The target is the bacterial addiction module toxin RelE: MTWNLAFYQTPRGERPAAAFVEQLPEPARAEVAALLAALRERGNLLRPPHSKALGDGLFELRSVKHAVRVFYMFLPGQQIVLLDGIVKKRDDIPATVLRRIRLLQSEVMAANRKGGR

The starting binder is a nanobody: EVQLVESGGGLVQAGDSLRLSCTASGRSLSTYNTAWFRQAPGKEREFVSVIGRNGGGTDYADSVRGRFSISADSAKNTVYLQMNSLKPEDTAVYYCAVSNLPYFVLSGRTSNYDHWGQGTQVTVSS

Modelled complex:
Amino acid sequence: MTWNLAFYQTPRGERPAAAFVEQLPEPARAEVAALLAALRERGNLLRPPHSKALGDGLFELRSVKHAVRVFYMFLPGQQIVLLDGIVKKRDDIPATVLRRIRLLQSEVMAANRKGGR
Amino acid sequence: EVQLVESGGGLVQAGDSLRLSCTASGRSLSTYNTAWFRQAPGKEREFVSVIGRNGGGTDYADSVRGRFSISADSAKNTVYLQMNSLKPEDTAVYYCAVSNLPYFVLSGRTSNYDHWGQGTQVTVSS
């Protein structure tokens, strides 16, 4: 069963997650592309170590080999929204990064409530 | 409120080219994802192509990829669909539609679009 991938976009049309992936070095970009394909195919069935739940409906797609994290969320109708990505330089995700990503998540949720309900 | 008017439809022969225009009033198209859909008689509306806000990314249905090209002219508040190598199966009413969602959907579902034009007929004879 195939899920629909979408990219968060700013009011100016920028797509942080897409830009992040495109800027990765080739070995990391190739692995992340494979992980995105797996996410598209499996959706909410994707399991550790490739996916981790962060609470409140936020998830991270994980490339342990290249320390890449791509953050995503689910919407009704088998829809996945990719929010942003980072290369981890430490054991944890910086609080400022996580706060920013939760703001993106909130924007998507708010827009989906108005459009859907 | 945004209003959309499609134009450029007509009767052409297989192999011909045609360019459709979707012109908006009320709001700038640069703030919307803009898509083309089409509906053949007796069928559901199907996704054709999409361009993201501010000329972001583009995507196409597999049936038209390589033949159709979507573009925007922000100065004219217009989105174009250039249709080359037309086939009889391209015969349909073509609609433009816009979405202000903060995400760009690759599959082009009709439920993601809030405003629609009235459509322009394209007929491709063999």
């Amino acid at each position: 069963m195939t899920w629909n991938l979408a990219f968060y976009q700013t009011p100016r049309g920028e797509r942080p997650a897409a830009a992040f992936v495109e800027q990765l070095p080739e070995p990391a970009r190739a692995e992340v592309a494979a992980l995105l394909a797996a996410l598209r195919e499996r959706g909410n069935l994707l399991r550790p170590p490739h996916s981790k739940a962060l609470g409140d409906g936020l998830f991270e797609l994980r490339s342990v080999k290249h320390a890449v994290r791509v953050f995503y969320m689910f919407l009704p109708g088998q829809q996945i929204v990719l929010l942003d990505g980072i290369v981890k330089k430490r054991d944890d995700i910086p609080a400022t990064v996580l706060r920013r990503i939760r703001l993106l998540q909130s924007e998507v949720m708010a827009a989906n409530r108005k459009g859907g309900r | 409120e945004v209003q959309l008017v499609e134009s450029g439809g007509g009767l052409v022969q297989a192999g011909d080219s045609l360019r459709l225009s979707c012109t908006a009033s009320g709001r700038s198209l640069s703030t919307y994802n803009t898509a083309w859909f089409r509906q053949a008689p007796g069928k559901e509306r199907e996704f054709v192509s999409v361009i993201g806000r501010n000329g972001g990314g583009t995507d196409y249905a597999d049936s038209v990829r390589g033949r159709f090209s979507i573009s925007a002219d922000s100065a004219k508040n217009t989105v174009y669909l250039q249709m080359n190598s037309l086939k009889p199966e391209d015969t349909a009413v073509y609609y433009c539609a816009v979405s202000n969602l903060p995400y760009f959907v690759l599959s082009g579902r009709t439920s993601n679009y809030d405003h629609w034009g009235q459509g322009t007929q394209v007929t491709v004879s063999s």

Residues are numbered sequentially along each chain. The binder's CDR3 loop runs beside the target strand from Asn4 to Tyr8 and reaches the helix carrying Glu107, Val108 and Ala111. CDR2 meets the target loop from Gln9 to Arg15. Nothing here is measured: every structure and every effect on binding is computed.

## Position 106

Is the Leu106 to Ile variant likely to gain or lose affinity? Likely neither. This CDR3 leucine rests against target Leu5. Isoleucine keeps that contact and adds a backbone hydrogen bond to Leu5 and packing against target Phe7, without evident benefit. The starting design remains the current lead.

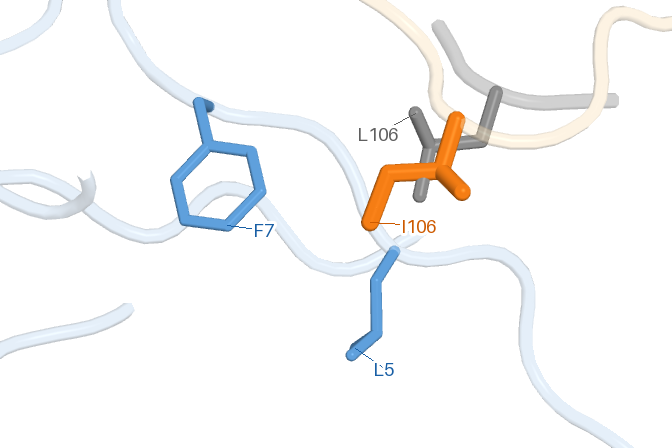
Leu106 to Ile, with the old side chain gray, the new one orange, and target Leu5 and Phe7 blue. Only one of the repeated predictions is pictured each time, with dashes for its possible hydrogen bonds; the discussion ignores those that don't recur across predictions.

## Position 109

If Arg109 to Lys is introduced, is binding predicted to drop? No, it is predicted to stay level. The CDR3 arginine lies against target Asn4 and hydrogen-bonds to the target Gly77 backbone. The shorter lysine only grazes both, and binder Tyr103 loses its hydrogen bond to target Asn112. These contacts seem dispensable, but arginine stays.

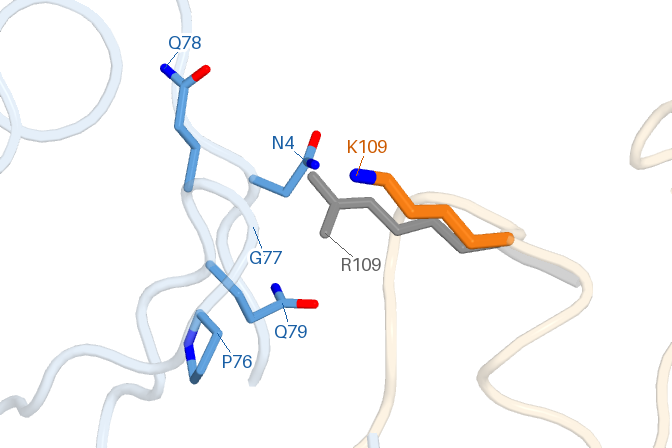
Arg109 to Lys, near target Asn4 and Gly77.

## Position 56

Can the Gly56 to Gln variant out-bind the current lead? Yes, it is predicted to. Glycine in CDR2 scarcely reaches target Arg15, whereas glutamine packs against target Gly13 and makes a backbone hydrogen bond to Arg15. Fuller contact with this loop probably explains the gain, and Gln56 is carried forward.

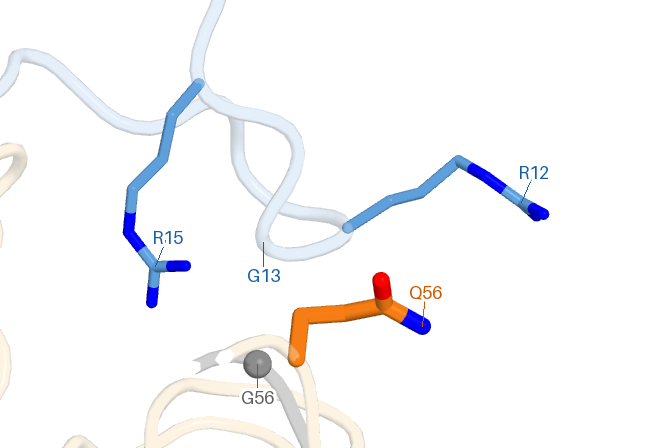
Gly56 to Gln, beside target Arg12, Gly13 and Arg15.

## Position 107

Does Ser107 to Tyr give better affinity than the current lead has? No, predicted affinity is far poorer. The small CDR3 serine hydrogen-bonds to target Asn4. A bulky ring may not fit there, but the variant cannot be placed reliably on the target, so its contacts are unknown.

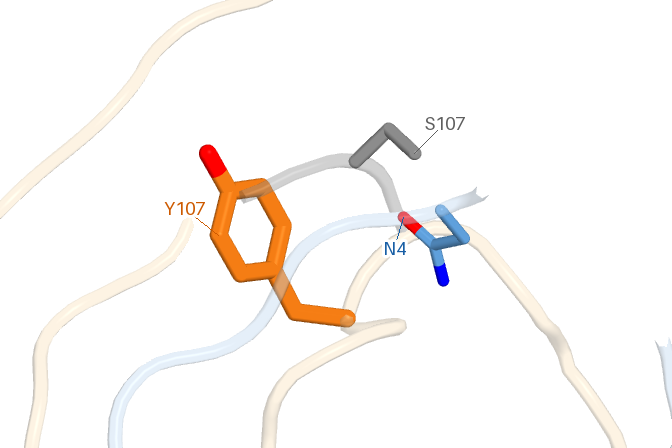
Ser107 to Tyr, overlaid on the earlier design's pose near target Asn4.

## Position 28

Is Ser28 to Thr likely to raise or lower affinity? Affinity is expected to hold. Neither side chain makes lasting contact with the target from this CDR1 position, so the added methyl group presumably has little to act on. Serine stays.

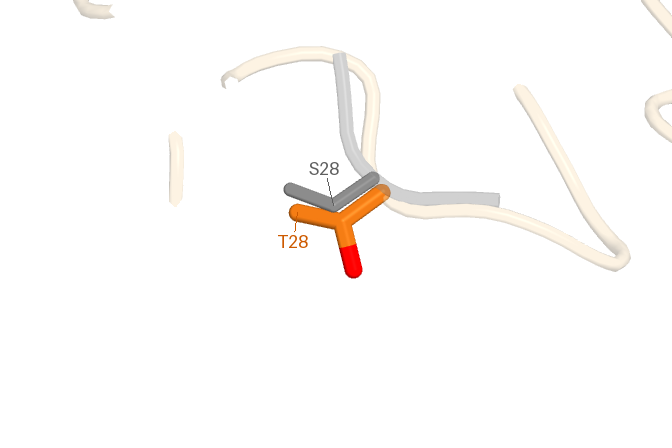
Ser28 to Thr, with no target residue close enough to draw.

## Position 102

With Pro102 to Arg in CDR3, is binding predicted to drop? Yes, it is. Proline nestles against target Tyr8, Glu107, Val108 and Ala111. Arginine keeps the backbone pairing with target Gln9, and its new contacts include a salt bridge to Glu107 and a hydrogen bond to Tyr8. However, it leaves Val108, binder Arg53 rearranges, and binder Gln56 and Leu101 lose backbone hydrogen bonds. The polar gains apparently cannot replace proline's fit.

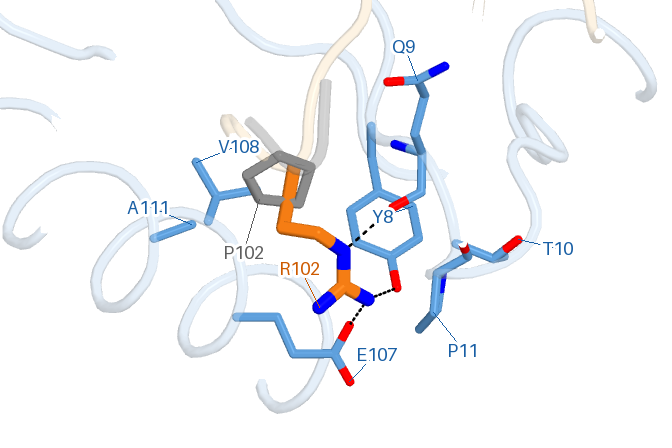
Pro102 to Arg, among target Tyr8, Gln9, Glu107, Val108 and Ala111.

## Another side chain at 106

Can the Leu106 to Met variant out-bind the current lead? No, the prediction is a tie. In the current lead, leucine pairs its backbone with target Leu5 and touches both Leu5 and Phe7. Methionine retains only the Phe7 contact, suggesting some latitude among hydrophobic side chains. Leucine is kept.

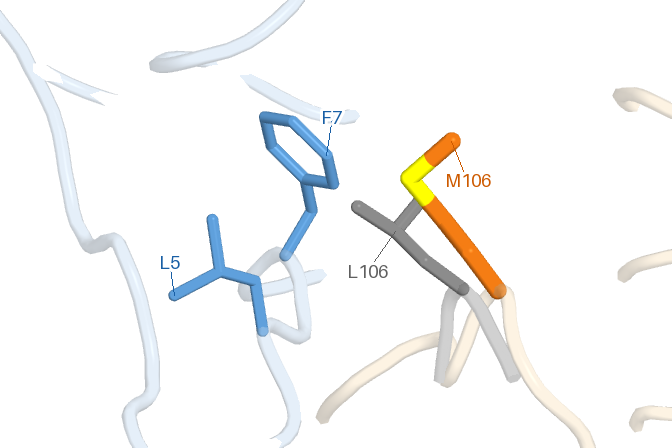
Leu106 to Met, beside target Leu5 and Phe7.

## Position 104

Does Phe104 to Met improve on the current lead's affinity? No, modelled affinity is about equal. Methionine preserves this CDR3 residue's backbone bond to target Phe7 but loses the ring's contact with target Arg15. Binder Gln56 and Leu101 lose backbone hydrogen bonds, while binder Asn112 gains a hydrogen bond to target Gln79. The backbone pairing may matter more than the ring. Phenylalanine stays.

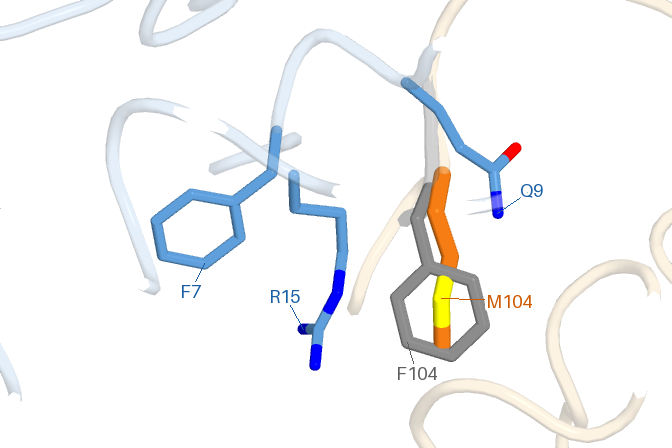
Phe104 to Met, near target Phe7, Gln9 and Arg15.

## Position 52

Is the Gly52 to Asp variant likely to gain or lose affinity? It is likely to lose. Glycine only brushes target Arg15, while aspartate forms a salt bridge with it. Nearby in CDR2, however, Arg53 trades its hydrogen bond to the target Thr10 backbone for one to Gln9, Asn54 loses its bond to target Arg12, and Gln56 leaves target Gly13. Accommodating the side chain seems to cost more than the charge pair returns.

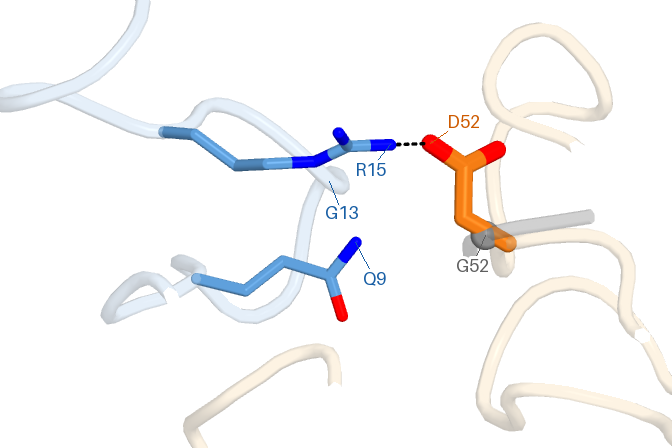
Gly52 to Asp, near target Gln9, Gly13 and Arg15.

## Position 99

If Ser99 to Asn is introduced, is binding predicted to drop? No, it is predicted to rise greatly. Neither residue steadily touches the target. Further along CDR3, Leu106 and Ser107 gain backbone hydrogen bonds to target Asn4, while Pro102 loses contact with target Tyr8. Asparagine may help shape the loop, though no direct contact explains the gain. This variant becomes the current lead.

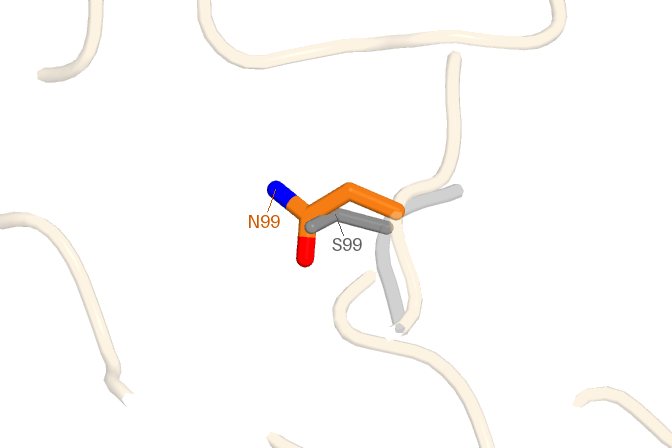
Ser99 to Asn, with no target residue near enough to show.

## Position 106 alongside Asn99

Can the Leu106 to Ile variant out-bind the current lead now that Asn99 is present? No, it is again predicted to tie. Isoleucine keeps the backbone pairing with target Leu5 and the packing against Leu5 and Phe7. It loses the bond to target Asn4, while binder Asn54 gains one to the target Pro11 backbone. The two isomers appear interchangeable, and leucine remains.

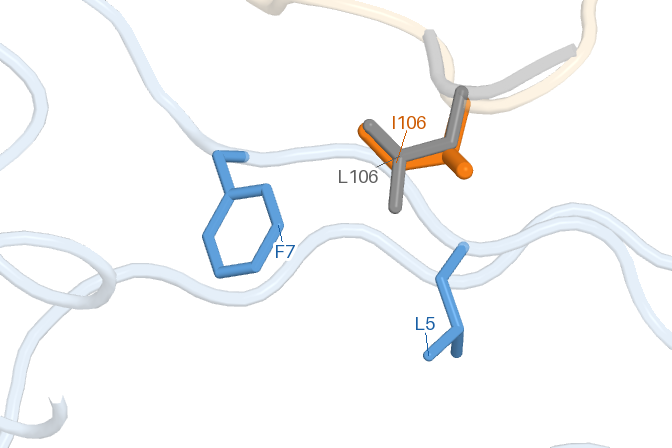
Leu106 to Ile, next to target Leu5 and Phe7.

## Another side chain at 102

Does Pro102 to Val give better affinity than the current lead has? No, computed affinity is far poorer. Valine still pairs with target Gln9 and touches Val108 and Ala111, but loses Glu107. The backbone bonds from binder Leu106 and Ser107 to target Asn4 also disappear. Since charged and hydrophobic substitutions both fare worse, proline's rigid ring may be setting CDR3's shape.

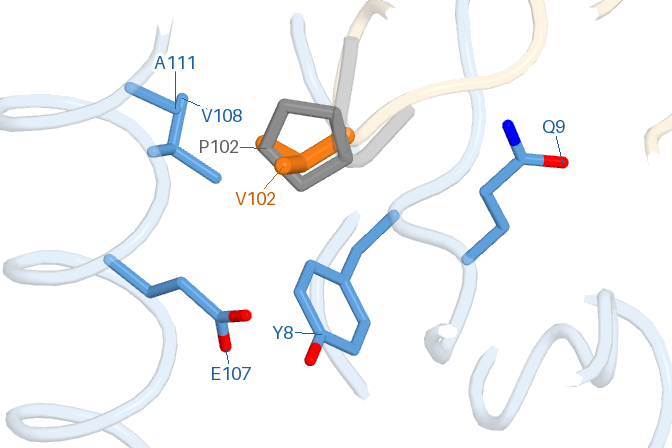
Pro102 to Val, among target Gln9, Glu107, Val108 and Ala111.

## Position 53

Is Arg53 to Ser likely to raise or lower affinity? It is predicted to lower it sharply. The CDR2 arginine stretches over target Gln9 and Pro11 and hydrogen-bonds to the Thr10 backbone. Serine offers only a hydrogen bond to Gln9, and binder Leu101, Val105 and Leu106 also lose contacts. Arginine's reach probably helps seat both loops.

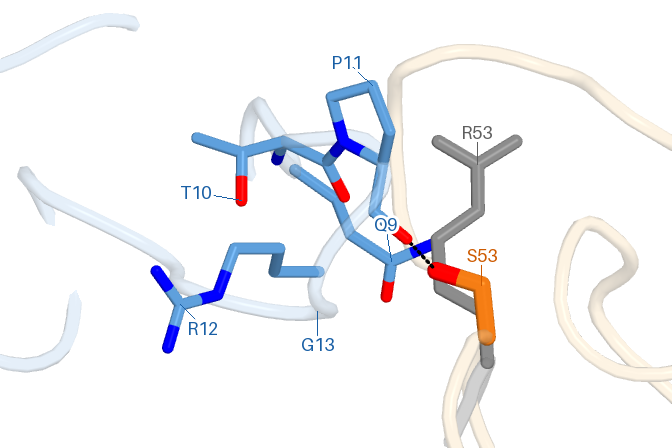
Arg53 to Ser, beside the target loop from Gln9 to Gly13.

## Position 105

With Val105 to His in CDR3, is binding predicted to drop? Yes, the prediction is weaker binding. Both residues sit against target Ala6 and Gln79, and histidine adds a hydrogen bond to Gln79. Yet binder Leu106 and Ser107 lose their bonds to target Asn4, and Leu106 stops packing against target Leu5. The larger side chain may nudge this stretch off the strand.

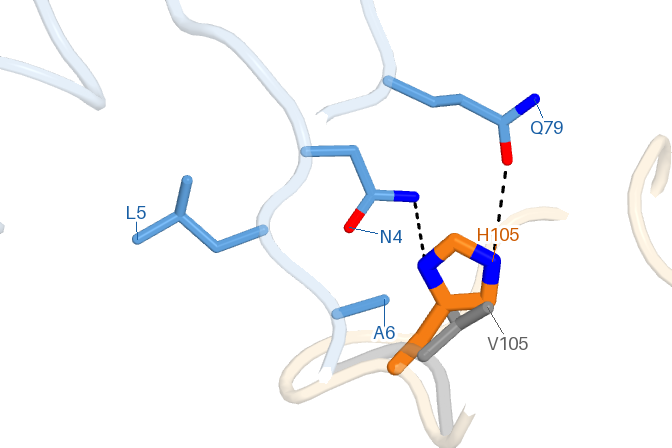
Val105 to His, near target Asn4, Leu5, Ala6 and Gln79.

## Position 111

Can the Ser111 to Asp variant out-bind the current lead? No, it is predicted to fall short. This CDR3 serine has no stable target contact, and aspartate merely skims target Arg117 without forming a salt bridge. Binder Ser107 gains packing against target Asn4, but it and Leu106 lose their backbone bonds there, which may explain the decline.

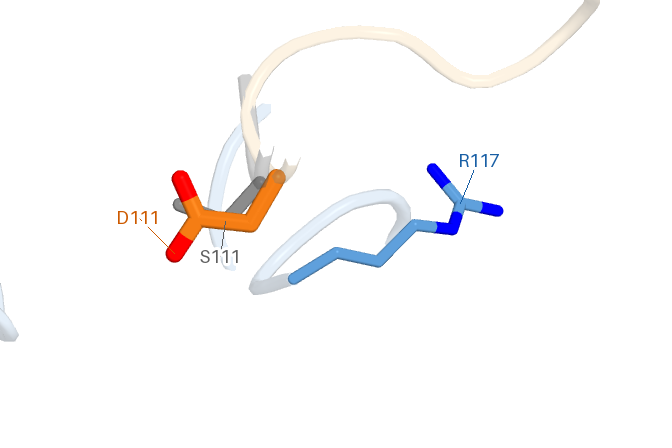
Ser111 to Asp, near target Arg117.

## What the predictions favor

The best design overall combines Gly56 to Gln with Ser99 to Asn and is predicted to bind far better than the start, through a confidently modelled interface: EVQLVESGGGLVQAGDSLRLSCTASGRSLSTYNTAWFRQAPGKEREFVSVIGRNGQGTDYADSVRGRFSISADSAKNTVYLQMNSLKPEDTAVYYCAVNNLPYFVLSGRTSNYDHWGQGTQVTVSS

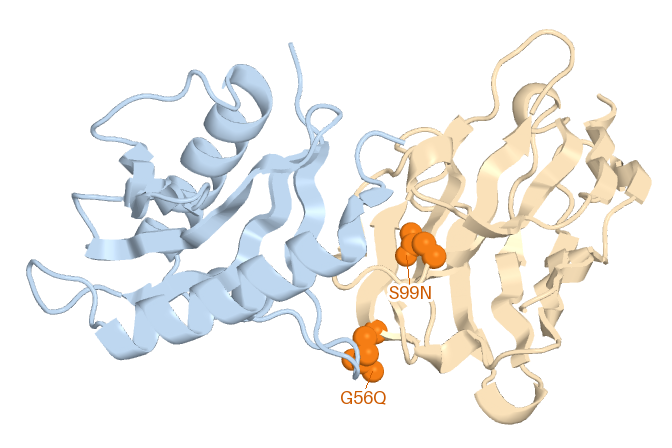
The whole final complex, with the target pale blue, the binder pale orange, and the Gln56 and Asn99 side chains as orange spheres.

The predictions favor a CDR3 whose backbone follows the target strand, with Pro102, Phe104 and Leu106 pairing to target Gln9, Phe7 and Leu5. They prefer rigid proline at 102, compact valine at 105, small serine at 107 and, probably for indirect support, asparagine at 99. Binder Tyr103, never varied, covers a hydrophobic patch of target Ala6, Leu75, Val81 and Val108. Binder positions 104 and 106 accept the hydrophobic alternatives tried, and 109 accepts lysine. In CDR2, the favored arrangement is glycine at 52, a long arginine at 53 and glutamine at 56.

The predictions discourage added bulk at 105 or 107, replacing Pro102, shortening Arg53, and aspartate at 52 or 111. A new salt bridge or hydrogen bond is best judged together with what its neighbours lose, especially backbone hydrogen bonds along the target's strand and the loop that follows it.